The target was a Cyanovirin-N domain-containing protein from Mycosphaerellales, possibly represented here by a single domain.

Target sequence: MAGNFHGSSRNVYLDGRSTLVAECADVNGHHHRTAIDLNDCLTNTNGSLHWARGGNFAASARHIQLFDNGNGLEAELGDGRGGWKHNRINLNERISNDNGRLVML

The binder was an antibody Fv, with paired heavy and light variable domains.

Starting sequences: VH: QVQLQQPGAELVKPGASVRLSCKASGYTFPNYDIYWVRQRPGQGLQSIGGIVVQNGQTNFNERFKTKATLTVDKSSSIAYLQLNSLTSEDSAVYYCTRDDPGSPVLKFDYWGQGTLVTVSA VL: DIQMTQTTSSLSASLGDRVTISCRASQDILKSLNWYQQKPDGTVKLLIYYTSRLQSGVSSRFSGSGSGTDYSLTIKNLEQEDIATYFCQQYLDYPLTFGGGTKLEIK

This is the structural model for those sequences.
């Protein structure tokens, strides 16, 4: 299942630590500013980043940023044992543009 | 002005321990983590480890796990590196530096001037 | 551990020159690379972070580039104050590791 939000969006950035913001085109081609909190989308399982509703990944993360023009998110995730693991995730896997609104599929 | 103040030099005997200080000023000390870096004479820079100032949690380069202990005194804004069982191999300059875990990337934006540790009989 | 290699240990150039210092990682480090300047008195300063981002207060004569395993620092219009040793440093994986350094001398 692929969300592909980035293909119909512009001006993609991260607001604070976890809020994905973009201007997403609606079905008529008009762009709307919209946001989705990635804390509602992602979780940390023992230092590994996974899709999960309400996962609150940022609570155990550091050095959070977007990469690849906002197609991806990267962060260091705590492993529960004092260590940190670098993670990257392609946001297009599950983030979609639903008629000008960012949603998680 | 951000500053990380370190004493200039320490002369110590083999087998002894030494505790190196890094006094922070000009910023909110618990918002940054402190890292320690060693430079042996004529050599490059080598990471020792870091400490999360907020909670005292440490991470070490495995090579220093038994050699070094990291602590902080939040009330005084001082980070400490203790080196144990010193040998001549430990003679080096020891730097402290900082990283903001809230920053998008890891970067050491300010460094102490370094403490020269000389281990000599 | 990720090894960082700076094959040129020292470099001589003239005032006003353009120089490029190379750094190679033993694996892809996903642009997680910083450059530091160490002056002869031991003072260390961050120049470039995340491959190409210029640290606040650093001259625009400095620039960085690279991807994958191959990275470089470029210094334009060399000045006397650029006499230093330059270190690359990766932060993709622990332990954090530095290149061996490239000492720049002005002839």

The site spanned strand residues Gln65, Phe67, Glu74, Glu76, Trp84, His86 and Arg88, and loop residues Arg17, Arg62, His63, Ile64, Gly82 and Gly83. Target residues carry no prefix, whereas binder residues are marked H: or L: and numbered sequentially along each chain, not by an antibody convention. All structures and outcomes were computed rather than measured, with each effect reflecting a model's assessment of the predicted interface.

In the starting design, CDR-H3 lay along Arg62, His63 and Gln65, while H:Asp33 formed a salt bridge with Arg62. The light chain reached Gln65, Glu74, His86, Arg88 and Arg62. Each candidate was built on and compared with the baseline, the best design up to that point.

Introducing H:Asp99 to Leu together with H:Leu106 to Tyr was predicted to lower binding sharply. Both CDR-H3 residues had engaged His63, the aspartate by hydrogen bonding and the leucine by packing. The candidate had no reliable pose, so its contacts could not be read. Loss of a polar partner for the histidine or crowding by the tyrosine could have been responsible, and this pair did not separate the two.

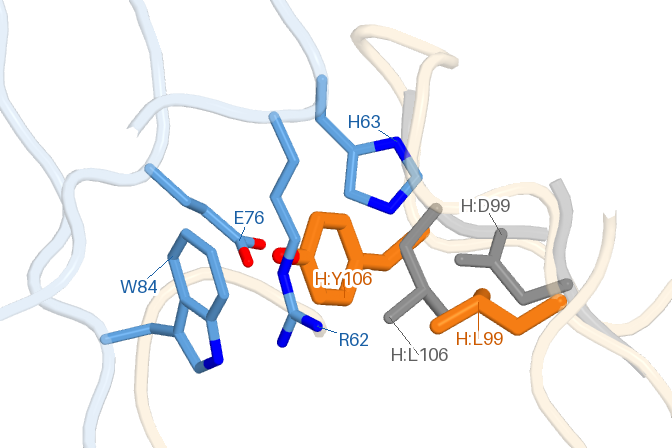
H:Asp99 to Leu and H:Leu106 to Tyr, laid onto the earlier pose near Arg62, His63, Glu76 and Trp84, with old side chains gray, new ones orange and target residues blue. Here and below, any dashes link polar atoms that lie close in one sampled model; the text counts only contacts that most of the models share.

Predicted binding strength for the H:Tyr35 to Arg candidate was far lower than for the baseline. This CDR-H1 tyrosine had only grazed Arg62, yet its replacement left the model unable to place the antibody with confidence. A positive charge next to Arg62 may have been repulsive, or the ring may have supported the surrounding loops.

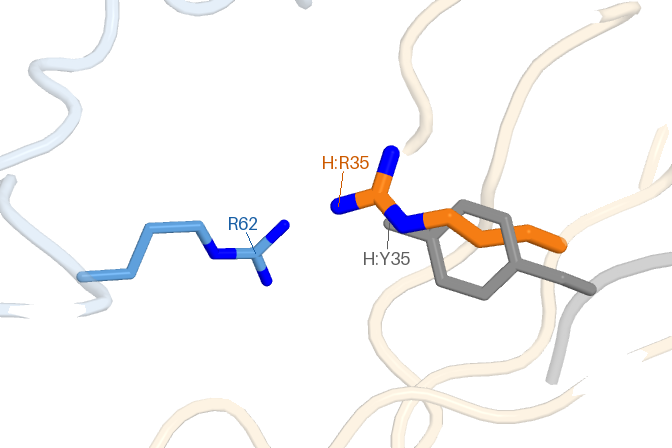
H:Tyr35 to Arg, shown with Arg62.

Modelled binding under L:Tyr50 to Asn was severely impaired. The CDR-L2 tyrosine had hydrogen-bonded to Glu74, and no dependable pose emerged without it. Asparagine can also donate hydrogen bonds, but it was probably too short to reach the same partner.

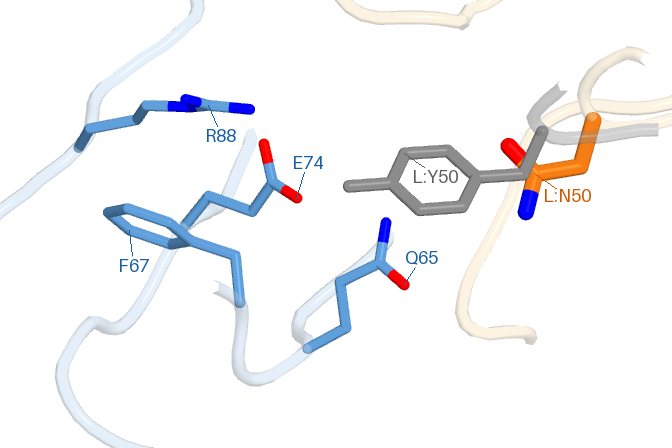
L:Tyr50 to Asn, shown with Gln65, Phe67, Glu74 and Arg88.

Introducing H:Gly102 to Asp was predicted to raise binding. The glycine in CDR-H3 had made no consistent contact, whereas the aspartate formed a salt bridge with Arg17. The gain plausibly came from pairing with this additional positive charge without giving up an existing side-chain interaction. This candidate became the baseline.

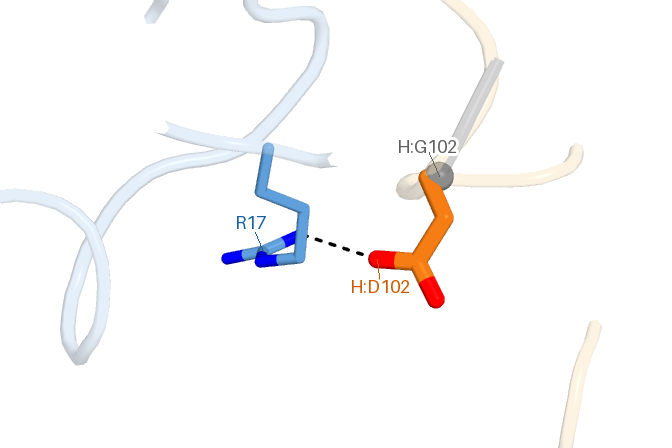
H:Gly102 to Asp, shown with Arg17.

Binding for the L:Leu92 to Phe candidate was computed to be weaker than for the baseline. Like the leucine, the phenylalanine packed against His86 from CDR-L3, and it added a backbone hydrogen bond to that residue. However, the bond between L:Arg53 and Gln65 disappeared, suggesting that the larger ring shifted the light chain at a cost elsewhere. The leucine was retained.

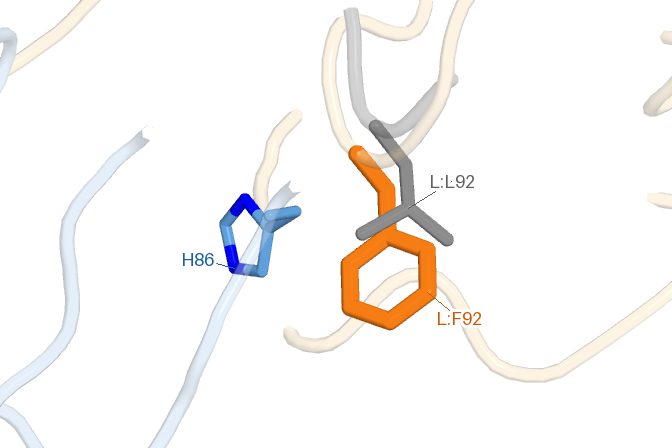
L:Leu92 to Phe, shown with His86.

Under L:Arg53 to Glu, predicted binding deteriorated greatly. The CDR-L2 arginine had hydrogen-bonded to Gln65, and the candidate could not be positioned reliably. Glutamate is shorter and cannot donate that bond, and its negative charge may also have been unwelcome on a surface bearing Glu74.

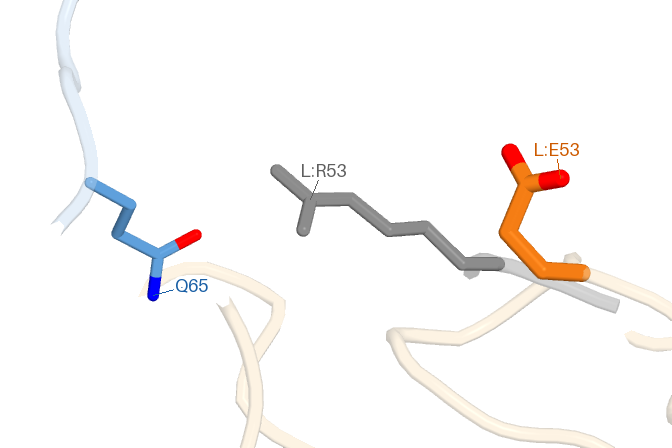
L:Arg53 to Glu, shown with Gln65.

Introducing L:Tyr91 to His raised predicted binding substantially. Both residues made only marginal contact with Glu76 from CDR-L3, so direct interactions did not explain the gain. Elsewhere, L:Tyr50 acquired a hydrogen bond to Arg88, and the smaller ring may have let neighbouring residues settle more favorably. The edit was carried forward.

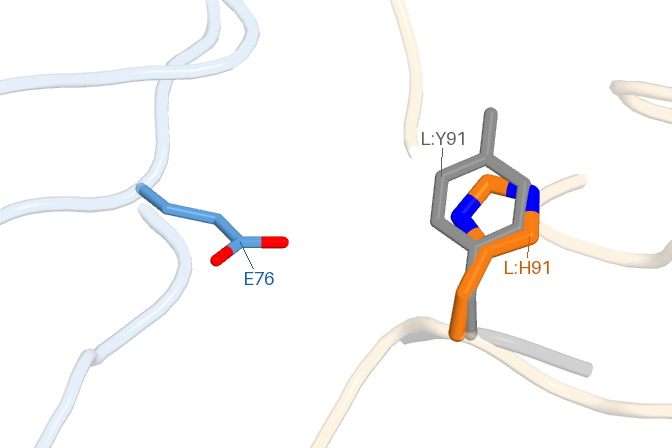
L:Tyr91 to His, shown with Glu76.

The candidate combining L:Leu30 to Arg and L:Tyr50 to His was expected to bind far more weakly than the baseline. In CDR-L1, the leucine had packed against Arg88 and hydrogen-bonded to it through the backbone. The arginine kept the packing and bonded to His86, but lost the backbone bond and brought like charges together. Meanwhile, L:His50 merely brushed Gln65 in place of the tyrosine's bonds to Glu74 and Arg88, and L:Arg53 lost its bond to Gln65. Either edit could have contributed, although the result agreed with the earlier sign that L:Tyr50 needed its reach.

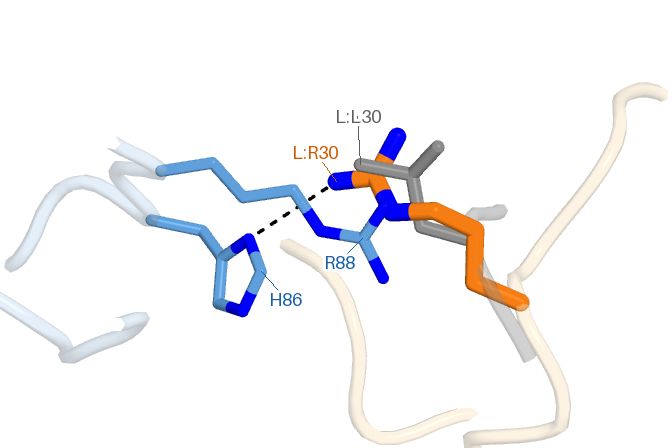
L:Leu30 to Arg, shown with His86 and Arg88.

With H:Pro104 to Phe and L:Tyr94 to Phe together, modelled binding was strongly impaired and no trustworthy pose remained. The CDR-H3 proline had packed against Gln65. The CDR-L3 tyrosine had hydrogen-bonded to Arg62 and Glu76 while also packing against the latter. One edit exchanged a loop-constraining residue for a bulky ring and the other removed a bonding hydroxyl, so the loss could not be assigned to either alone.

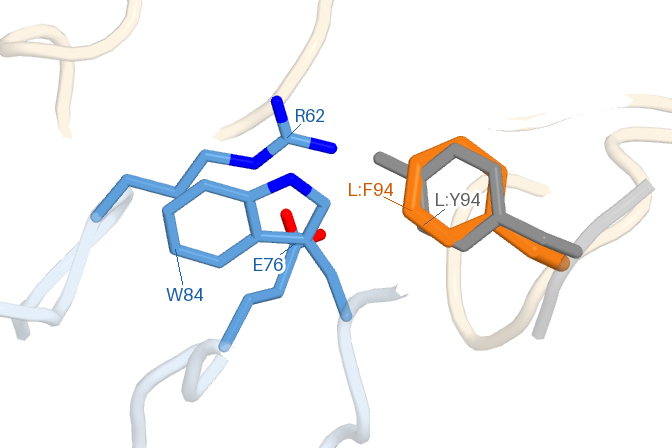
L:Tyr94 to Phe, shown with Arg62, Glu76 and Trp84.

Introducing H:Val52 to Glu with L:Ser32 to Leu was predicted to strengthen binding. Neither original residue had been in steady contact with the target. From CDR-H2, the glutamate formed a salt bridge with Arg62 and both hydrogen-bonded to and packed against Trp84. From CDR-L1, the leucine packed against His86. Each longer side chain appeared to fill a gap with suitable chemistry, though their separate contributions were unknown. Both entered the baseline.

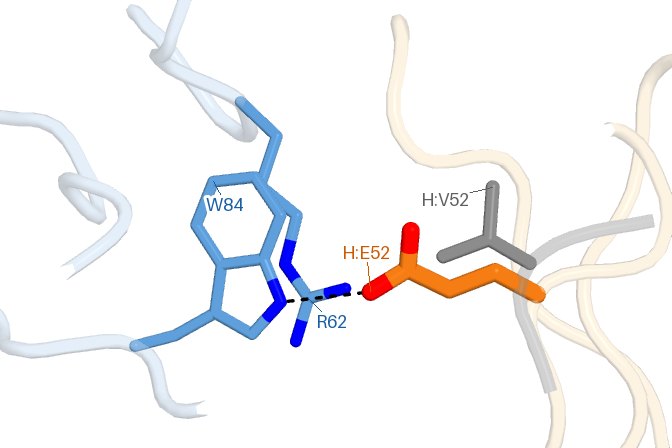
H:Val52 to Glu, shown with Arg62 and Trp84.

Computed binding strength for the H:Val105 to Met candidate fell below that of the baseline. The valine had made a backbone hydrogen bond to His63. Methionine instead packed against Gln65, while H:Pro104 lost its own packing there. The longer, unbranched side chain may have disturbed the fit of CDR-H3, showing how an edit can matter even where the original contact ran through the backbone.

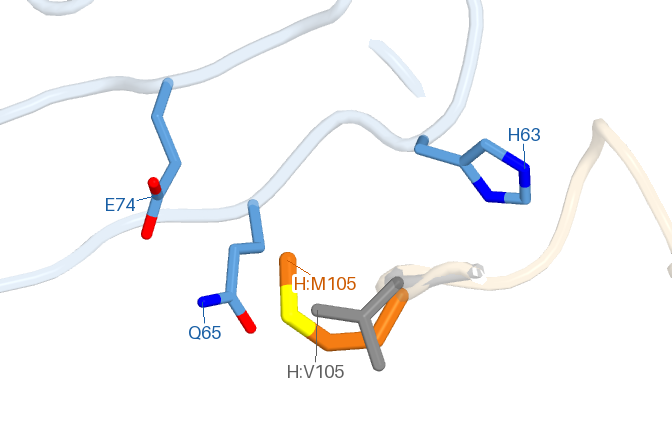
H:Val105 to Met, shown with His63, Gln65 and Glu74.

Predicted binding under H:Asp99 to Tyr was markedly impaired. Where the aspartate had hydrogen-bonded to His63, the tyrosine gave no credible pose. Because this edit was made alone, it showed that the position was sensitive in its own right, perhaps to added bulk or to loss of charge.

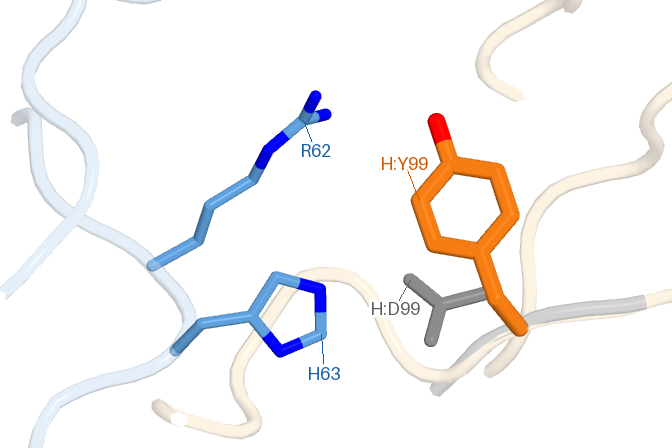
H:Asp99 to Tyr, laid onto the earlier pose near Arg62 and His63.

Introducing H:Asn59 to Ile was predicted to leave binding essentially intact. The CDR-H2 asparagine had hydrogen-bonded to the backbone of Gly82, whereas the isoleucine made no lasting contact. The backbone bond from H:Val105 to His63 also vanished. These bonds therefore seemed dispensable in this setting, and loss of the latter probably did not by itself explain the methionine result. With no gain, the baseline was unchanged.

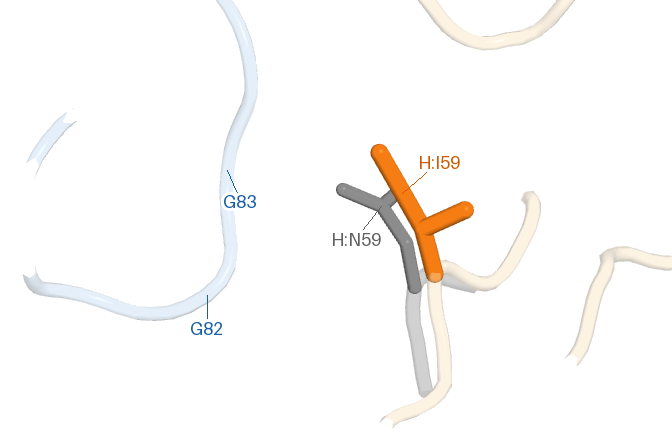
H:Asn59 to Ile, shown with Gly82 and Gly83.

Modelled binding strength for the L:Leu30 to Ile candidate was about level with the baseline. Isoleucine preserved both the packing and the backbone hydrogen bond with Arg88, suggesting that either aliphatic shape suited this position. The leucine stayed.

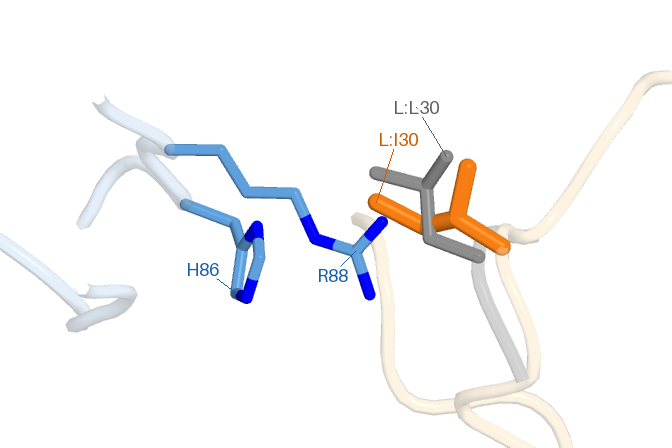
L:Leu30 to Ile, shown with His86 and Arg88.

Under H:Asp99 to Gln, binding was predicted to be much poorer. The glutamine still hydrogen-bonded to His63, but packing was lost between H:Glu52 and Trp84, H:Gln57 and Gly82, and H:Pro104 and Gln65. A hydrogen bond alone was thus insufficient. Leucine, tyrosine and glutamine were all neutral and larger than aspartate, so its charge, its compactness or both may have held the heavy chain in place.

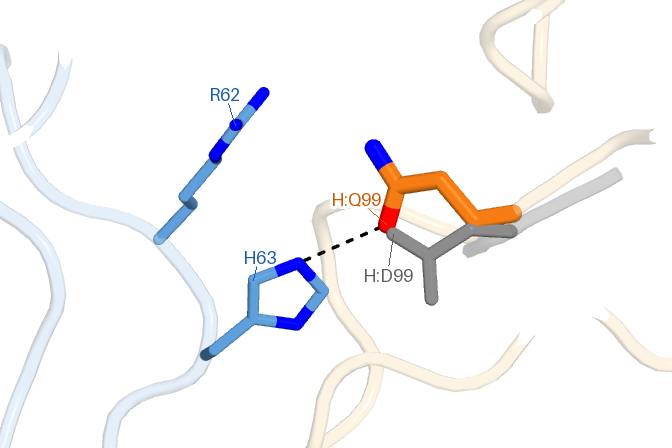
H:Asp99 to Gln, shown with Arg62 and His63.

The best design overall carried H:Val52 to Glu, H:Gly102 to Asp, L:Ser32 to Leu and L:Tyr91 to His. It had a confidently modelled interface and was predicted to bind far better than the starting design.

Final sequences: VH: QVQLQQPGAELVKPGASVRLSCKASGYTFPNYDIYWVRQRPGQGLQSIGGIEVQNGQTNFNERFKTKATLTVDKSSSIAYLQLNSLTSEDSAVYYCTRDDPDSPVLKFDYWGQGTLVTVSA VL: DIQMTQTTSSLSASLGDRVTISCRASQDILKLLNWYQQKPDGTVKLLIYYTSRLQSGVSSRFSGSGSGTDYSLTIKNLEQEDIATYFCQQHLDYPLTFGGGTKLEIK

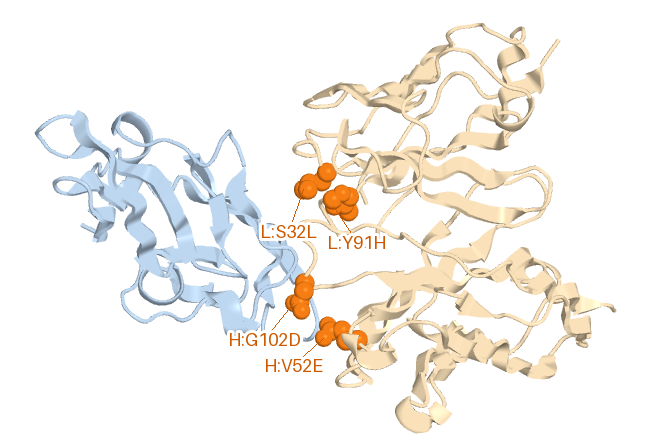
The whole final complex, with the target pale blue, the binder pale orange and side chains that differ from the start shown as orange spheres.

Taken together, the predictions favored acidic side chains facing the target's loops: H:Asp33 and H:Glu52 at Arg62, H:Asp102 at Arg17, and especially the short H:Asp99 at His63. They favored a CDR-H3 whose backbone bonded to His63, with H:Pro104 against Gln65 and a compact valine at H:105. Across the strands, the preferred design used long polar residues, with L:Tyr50 reaching Glu74 and Arg88, L:Arg53 reaching Gln65, and L:Tyr94 linking Arg62 and Glu76. Aliphatic side chains at L:30, L:32 and L:92 covered Arg88 and His86, and histidine was preferred to tyrosine at L:91. The changes to avoid, on these predictions, were positive charge beside Arg62 and possibly Arg88, shorter residues at L:50, charge reversal at L:53, and larger side chains at H:99, H:105 or L:92.